# Nanobody design against a DUF1573 domain-containing protein

Target, a DUF1573 domain-containing protein from the PVC group: MKTNLLPALLLATAGVLSIQAQEPAAPAALSPKIVCAAPVYDFGETNNTGFIEHDFPIRNEGTLSLEIRGVSATCGCTAVKPSQDVIPPGGEASIRARLDLRGRNGVQIKTITVQSNDPQTPTLSLQLKGTAVQALRAQPPSLFFGRVEPNAVRNRTFDIIAAQGPIQITGVRTDNPGLVVAPVAPEAGADGSSHRFELTLDAALPEGNINGSIFVKTDRADLPELAIPVAAYIVNAAEPAPAVETTPGP

Starting nanobody, numbered sequentially along the chain: QVQLQESGGGLVQAGGSLRLSCAASGTPLSIRPVGWYRQAPGKERELVAGISPDGSTKYADSVKGRFTISRDNAKNTVYLQMNSLKPEDTAVYYCAVVVDVFTYRASDVGYWGQGTQVTVSS

Folding the sequences together gives this model.
């Protein structure tokens, strides 16, 4: 890049021993200069259950005050100007960025754009990148029974699948005691990367809408509980037929 | 309506035995984890023993080797056989249906029985 801004070079013309400076010292450039030494933050493979937060350090390596005029980010990522948006020569500030990985899978590349009064770099690009992974999932992801008539099937199986090899399931609970979960014995040769369970809608559930969740805990401390939504509309049995009156024959 | 009815409690001398029963109505116990819990005066309710639908059992360290939990699916009843009773076993004993597959914490209980008193005299 041909720079229009040259820092004053006090080569000691150090040539101290020489009156012939090979490169005469240029006057100090009078401008701000925005610099980020690490403009790309790679968050690696990260589970999609949370957020990425990162502070991008910004320096003013120029000779005039640097003014941060705007900060924007691509959808799903937010970035904010520092509280002090005028940075003196040699000063520092941070651009805070936050990326919500919930609901995302695969490669994520998010651009943060910083606008300033630096005439050579009026727009500075910063980047968050990495891969959002779903380490633990349910199949199906939800258990929606719909309308449950008195003779309808009241059970369904679901699998807990670990994408990164075998996992131990350490807790499976529900927020409604009428939602009853039991494990299904694994098939011979199972390696523990998939665990099958059966949900049963208890006969004592009241008529009407039932909403609840199954919560699954594992031996992975880095993974939060997995929640599996459950819904059904329970229809009570038809009113029993009146008892047949038995007239004693004697 | 799910109801749990405990029976078999009472007064017994140290070293003796009691068999507690928990009969359920309104739901089969064969598809649910079931626990026996106890609460001594001034203490928190604690797990004594649990049995899961596959027949796996769990016991508190203080009762291992002395107490046995079992289930009779035909009678929809869970039992706690308590042998070699000690005064420290004195408590109200509660039958409970648990909503977690792998843990028996009291917070994981969906239905409690009313409790039966066990008193062990020295």
């Amino acid at each position: 890049m041909k720079t229009n801004l040259l820092p004053a070079l006090l080569l000691a013309t150090a040539g101290v021993l020489s009156i012939q400076a090979q490169e005469p010292a240029a006057p100090a450039a009078l401008s701000p200069k925005i610099v980020c030494a690490a403009p790309v933050y790679d968050f690696g493979e990260t589970n999609n259950t949370g957020f990425i937060e990162h502070d991008f350090p910004i320096r003013n390596e120029g000779t005039l005050s640097l003014e941060i005029r705007g900060v924007s980010a691509t959808c799903g990522c937010t970035a904010v100007k520092p509280s002090q948006d005028v940075i003196p020569p040699g000063g520092e500030a941070s651009i805070r960025a936050r990326l919500d990985l919930r609901g995302r899978n695969g490669v994520q590349i998010k651009t943060i754009t910083v606008q300033s009064n630096d005439p050579q770099t009026p727009t500075l690009s910063l980047q968050l990148k990495g891969t959002a992974v779903q380490a633990l999932r349910a199949q199906p992801p939800s258990l929606f029974f719909g309308r449950v008539e008195p003779n309808a099937v009241r059970n369904r199986t679901f699998d807990i699948i670990a994408a990164q090899g075998p996992i131990q399931i350490t807790g499976v609970r529900t927020d409604n005691p009428g939602l009853v979960v039991a494990p299904v014995a694994p098939e011979a040769g199972a390696d523990g990367s998939s665990h099958r369970f059966e949900l049963t809608l208890d006969a004592a559930l009241p008529e009407g809408n039932i909403n609840g969740s199954i919560f699954v805990k594992t031996d992975r401390a880095d993974l939060p509980e997995l929640a599996i939504p459950v819904a059904a509309y329970i229809v009570n049995a038809a009113e029993p037929a009146p008892a047949v009156e038995t007239t004693p024959g004697p | 309506q799910v109801q749990l009815q405990e029976s078999g409690g009472g007064l017994v001398q140290a070293g003796g035995s009691l068999r507690l029963s928990c009969a359920a109505s309104g739901t089969p116990l064969s598809i649910r984890p079931v626990g026996w819990y106890r609460q001594a005066p001034g203490k928190e309710r604690e797990l004594v023993a649990g049995i899961s639908p596959d027949g796996s059992t769990k016991y508190a360290d203080s009762v291992k080797g002395r107490f046995t939990i079992s289930r009779d699916n035909a009678k929809n009843t869970v039992y706690l056989q308590m042998n070699s009773l000690k005064p420290e076993d004195t408590a109200v004993y509660y039958c409970a249906v648990v909503v977690d597959v792998f843990t028996y914490r009291a917070s994981d209980v969906g239905y409690w029985g009313q409790g039966t008193q066990v008193t062990v005299s020295s």

All structures and binding effects described here are computed, not measured.

## CDR3 and CDR1

F102L, in the nanobody's CDR3, underperforms the starting design in silico. It replaces an aromatic ring with a smaller, branched side chain. Neither molecule is placed reliably on the target, so contacts cannot explain the difference. The starting design remains the parent, the best design so far and the basis for the next variant.

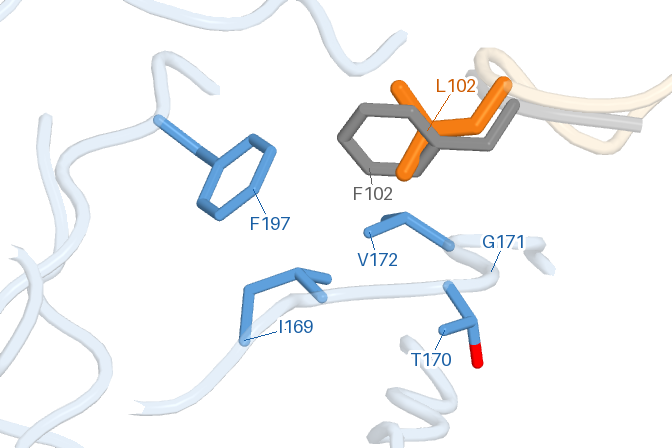
F102L near target Ile169, Thr170, Gly171, Val172 and Phe197, with the old side chain in gray, the new one in orange and target residues in blue. These views use one predicted model apiece and draw its polar contacts as dashes; the text counts only contacts that most of the models share.

A variant combining T27G, I31F and R32K in CDR1 with V101P in CDR3 is disfavored by the calculation. Glycine loosens a backbone, whereas proline stiffens it and removes an amide hydrogen. The binding mode remains uncertain, however, and no single substitution can be blamed. None is kept.

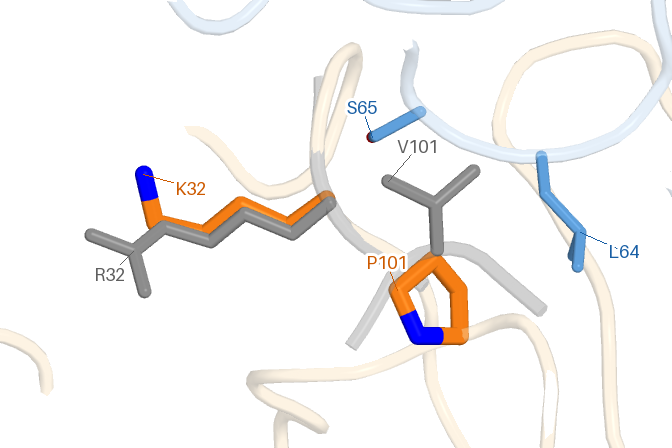
V101P and R32K near target Leu64 and Ser65, with the parent overlaid on the variant's pose.

With V99L in CDR3, predicted affinity increases, and this variant becomes the parent. The nanobody now has a well-defined position on the target. Its Leu99 rests against target Pro177 and forms a main-chain hydrogen bond with target Thr174. Valine has the same backbone groups, so the likely advantage is leucine's longer nonpolar reach toward the proline ring.

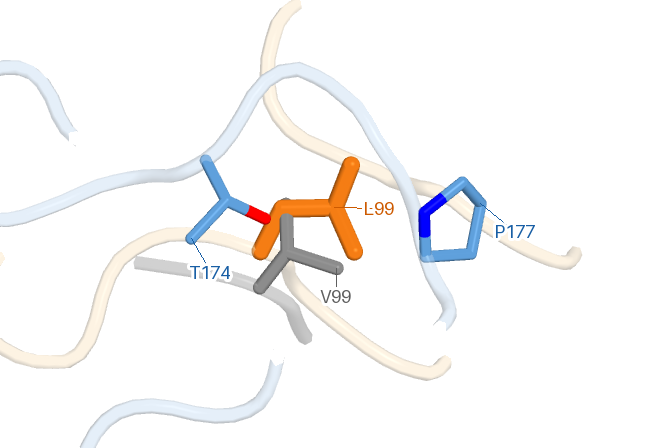
V99L with target Thr174 and Pro177.

R32Y in CDR1 is far inferior by the score and is dropped. In the parent, Arg32 donates a hydrogen bond to the backbone of target Pro177, lies against Val180 and forms a salt bridge with Asp202. With tyrosine, the model no longer settles on a binding mode. A rigid, neutral ring probably cannot replace a flexible side chain that offers both a hydrocarbon stem and a charged tip.

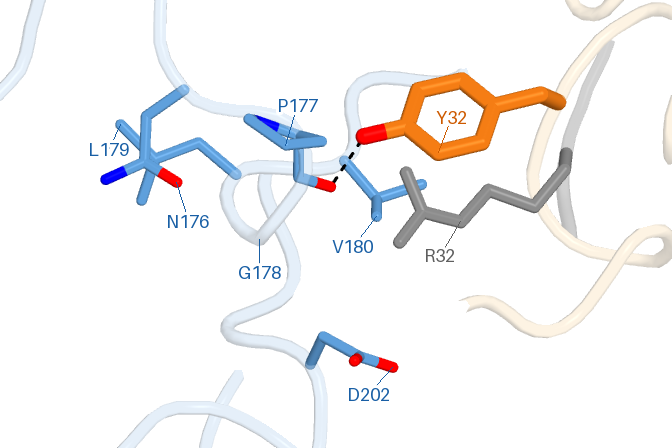
R32Y beside target Pro177, Val180 and Asp202.

Making G26V in CDR1 together with L99K, D100S and R105Y in CDR3 sharply decreases predicted affinity. In the parent, Gly26 only grazes target Ala204, and Arg105 sits near the like charge of target Lys217. Leu99 touches target Pro177, while Asp100 lies along target Gly171, Val172 and Arg173 and hydrogen-bonds to the Val172 backbone.

The variant has no dependable placement. Disturbing positions 99 and 100 may outweigh any relief of charge repulsion, but the effects cannot be separated. The parent is retained.

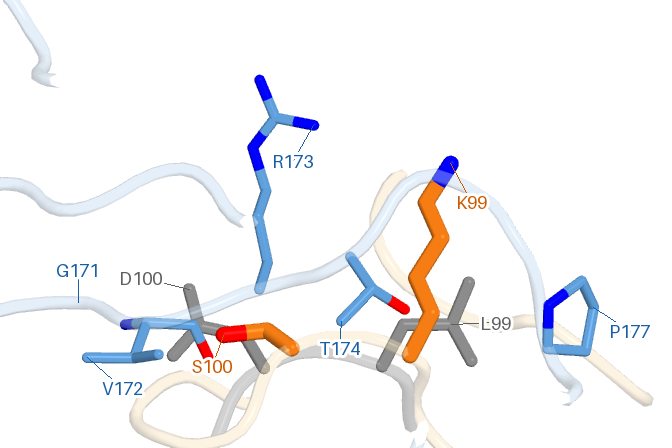
L99K and D100S near target Gly171, Val172, Arg173, Thr174 and Pro177, with the variant overlaid on the parent's pose.

On its own, D100V in CDR3 is strongly disfavored by the calculation and is not adopted. A valine side chain cannot reproduce the polar contact of Asp100 with the backbone of target Val172, and the docking becomes uncertain. This particular parent may rely on that contact to hold CDR3 against the target strand.

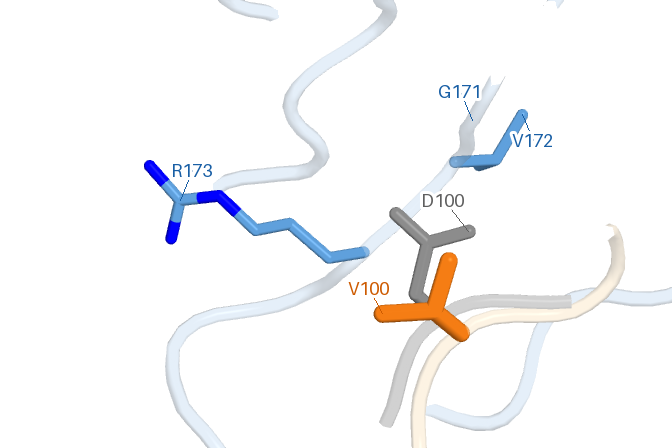
D100V alongside target Gly171, Val172 and Arg173.

The neighboring substitution, V101E, also underperforms the parent by a wide margin in silico. The nanobody's Val101 pairs with target Val172 through a main-chain hydrogen bond and also presses against that residue. Glutamate leaves the complex poorly defined, plausibly because it brings a charge to a nonpolar spot where shedding water is costly. Valine stays.

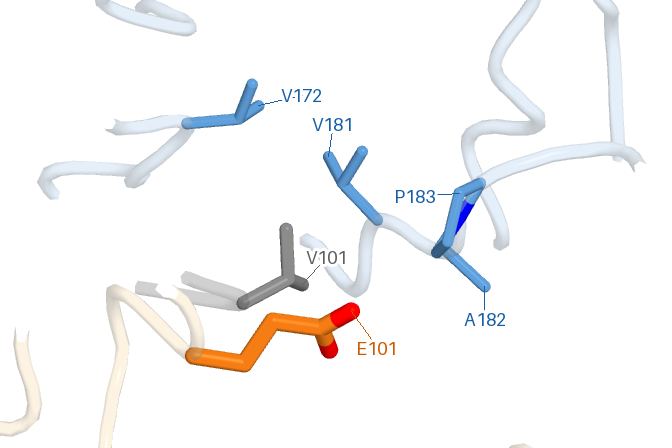
V101E near target Val172, Val181, Ala182 and Pro183, with the variant overlaid on the parent's pose.

Predicted affinity decreases steeply with T27V in CDR1. The parent's Thr27 hydrogen-bonds to target Asp202, whereas the variant has no reliable binding mode. Valine is nearly the same shape as threonine but lacks the hydroxyl, which suggests that the polar group matters here. Threonine is kept.

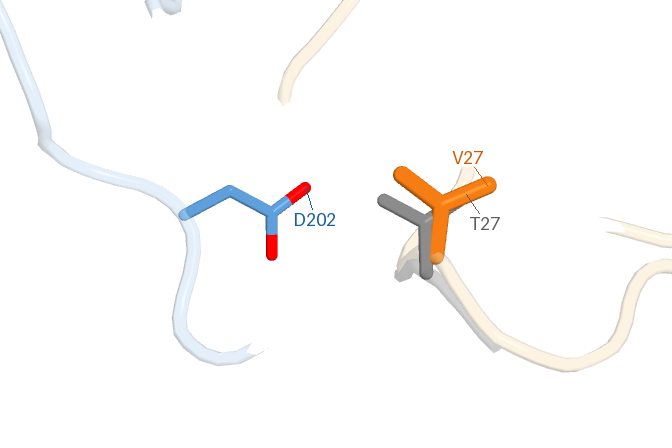
T27V near target Asp202, with the variant overlaid on the parent's pose.

## The CDR3 tip and the patch around target Phe197

F102W is heavily disfavored by the calculation and is discarded. The nanobody's Phe102 sits against target Ile169, Thr170, Gly171, Val172 and Phe197, a largely nonpolar surface that suits a flat ring. The tryptophan variant cannot be positioned with confidence, perhaps because the fused rings are too bulky for the space.

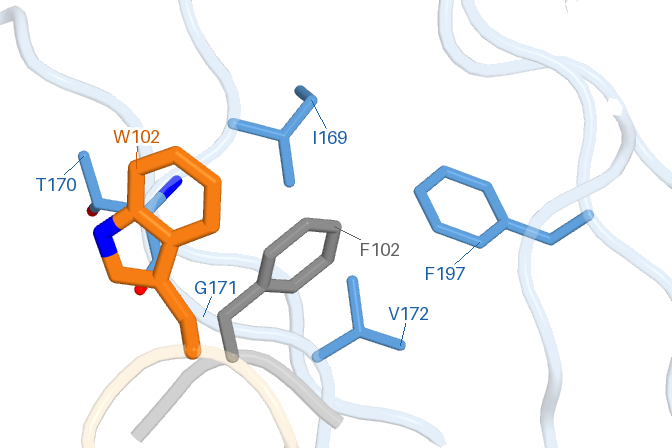
F102W near target Ile169, Thr170, Gly171, Val172 and Phe197, with the variant overlaid on the parent's pose.

T103S is inferior by the score, so the parent is unchanged. The nanobody's Thr103 only brushes target Thr170, and serine makes no consistent contact. Elsewhere, Val101 gains contact with target Val181, while Leu99 loses its main-chain hydrogen bond to target Thr174. The threonine methyl may help shape CDR3, since its direct contribution looks small.

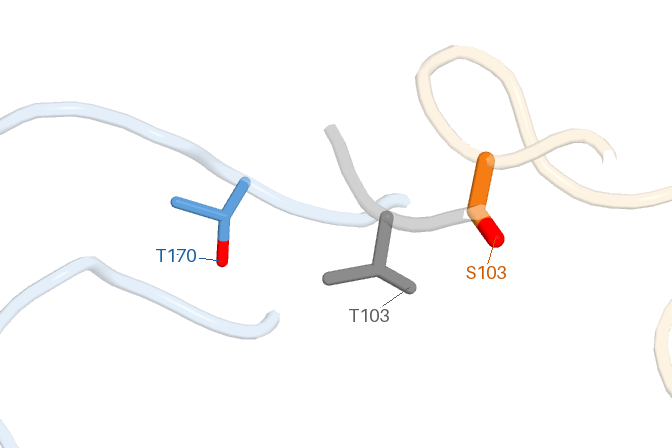
T103S beside target Thr170.

F102Y outperforms the parent in silico and replaces it. Tyr102 touches the same target residues as phenylalanine did, and the nanobody's Val101 now also reaches target Val181. No hydrogen bond is evident for the added hydroxyl. The gain may instead come from a subtle reseating of the loop that preserves the fit of the six-membered ring.

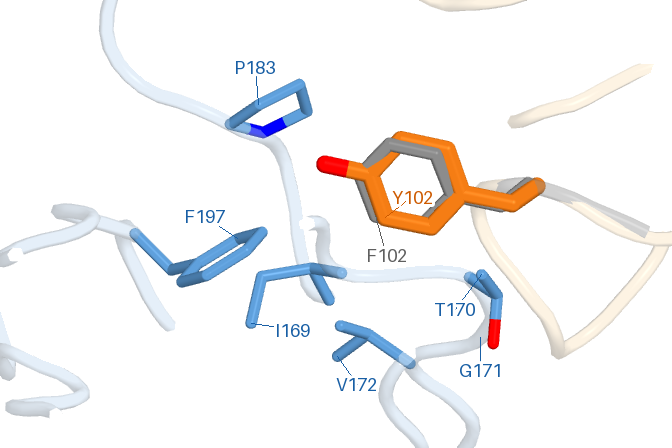
F102Y with target Ile169, Thr170, Gly171, Val172, Pro183 and Phe197.

## CDR2 and the surface around target Pro183

P53S in CDR2 increases predicted affinity and is carried forward. Pro53 has no persistent contact with the target, while Ser53 lightly touches target Ala182 and Pro183. Such faint contacts explain little, though removing proline's backbone constraint may let CDR2 approach more easily.

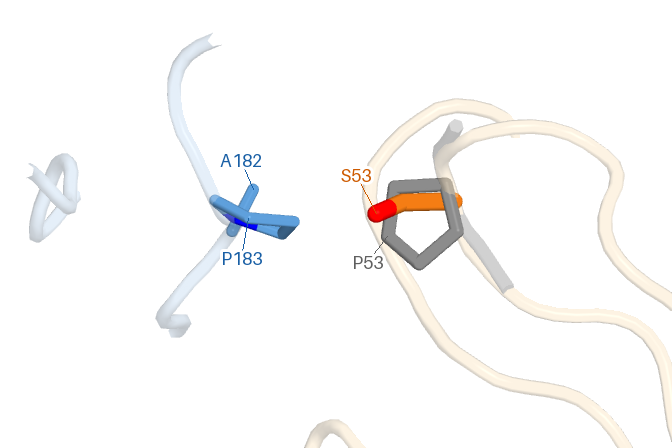
P53S near target Ala182 and Pro183.

The combination of P28R and P33Q in CDR1, D54I in CDR2 and D100V in CDR3 is superior by the score and becomes the parent. Position 28 trades a glancing contact with target Asp202 for one with Thr200, and position 33 has no lasting contact before or after. Asp54 also had none, but Ile54 lies against target Pro183 and Ala185, nonpolar partners well suited to it.

Val100 keeps contact with target Gly171 and Arg173 but lacks the aspartate's hydrogen bond to Val172. The nanobody's Tyr102 shifts away from target Gly171 and Val172 to meet Pro183, and Leu99 loses its hydrogen bond to target Thr174.

The new Ile54 packing is a plausible source of the gain, although no variant isolates it. D100V alone was strongly disfavored in an earlier parent, so its effect appears to depend on the surrounding residues.

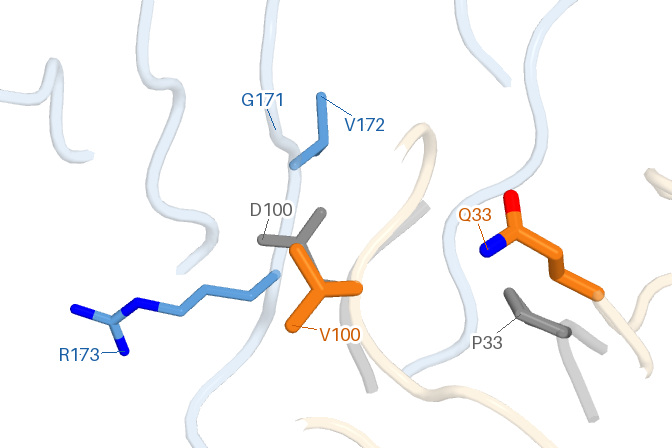
D100V and P33Q, with target Gly171, Val172 and Arg173.

## The CDR1 rim and the CDR3 tip

R28S in CDR1 leaves predicted affinity essentially unchanged, and arginine is retained. Arg28 skims target Thr200, while serine skims target Asp202. The similar outcome for such different side chains suggests that this position contributes little.

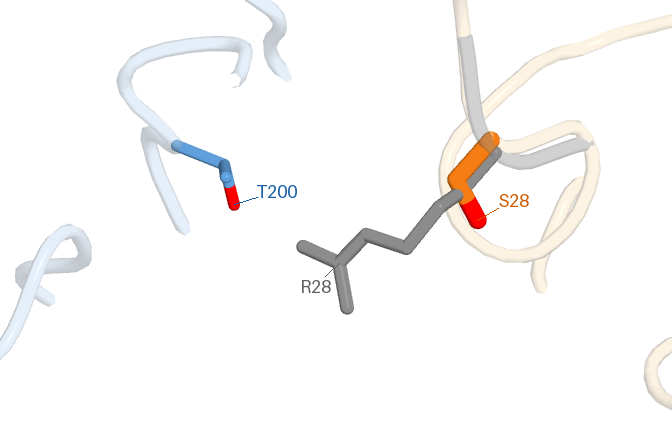
R28S near target Thr200.

Y102Q in CDR3 greatly decreases predicted affinity and is not kept. The parent's Tyr102 nestles against target Ile169, Thr170, Pro183 and Phe197, but with glutamine no clear binding mode emerges. A flexible, polar amide probably cannot cover this patch as a ring does.

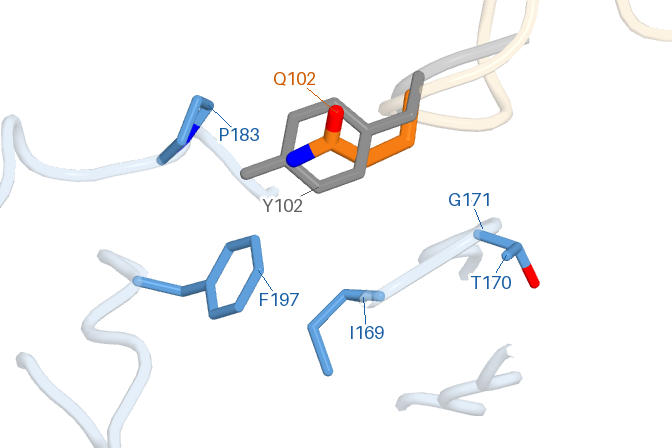
Y102Q with target Ile169, Thr170, Gly171, Pro183 and Phe197.

## The whole interface

The best design carries P28R, P33Q, P53S, D54I, V99L, D100V and F102Y. It far outperforms the starting design in silico, and its interface is predicted with confidence.

Its sequence: QVQLQESGGGLVQAGGSLRLSCAASGTRLSIRQVGWYRQAPGKERELVAGISSIGSTKYADSVKGRFTISRDNAKNTVYLQMNSLKPEDTAVYYCAVVLVVYTYRASDVGYWGQGTQVTVSS

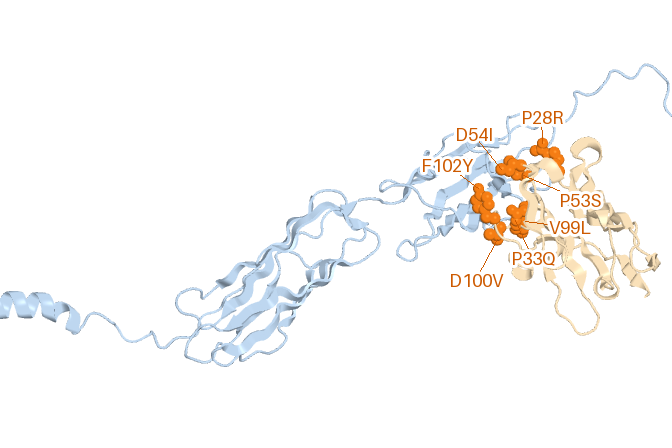
The whole final complex, with the target in pale blue, the nanobody in pale orange and side chains that differ from the start as orange spheres.

The predictions favor a mostly nonpolar interface across the target strands at Thr170–Arg173 and Val180–Pro183, with CDR3 at its center. Nanobody Leu99 reaches target Pro177. Val101 pairs with the backbone of target Val172 and contacts Val181 and Pro183. Position 102 is best served by a six-membered aromatic ring against target Ile169 and Phe197, with tyrosine preferred over phenylalanine.

On the flanks, nanobody Ile31 covers target Val180 and Thr200, and Arg32 hydrogen-bonds to the backbone of target Pro177. Ile54 covers target Pro183 and Ala185, though its individual benefit is untested. Serine is favored over proline at nanobody position 53, while position 28 accepts either arginine or serine.

The calculations argue against leucine, tryptophan or glutamine at nanobody position 102, glutamate at 101, tyrosine at 32, valine at 27 and serine at 103. Valine at 100 is strongly disfavored as a lone substitution in an earlier parent, so it is supported only alongside the other changes in the best design.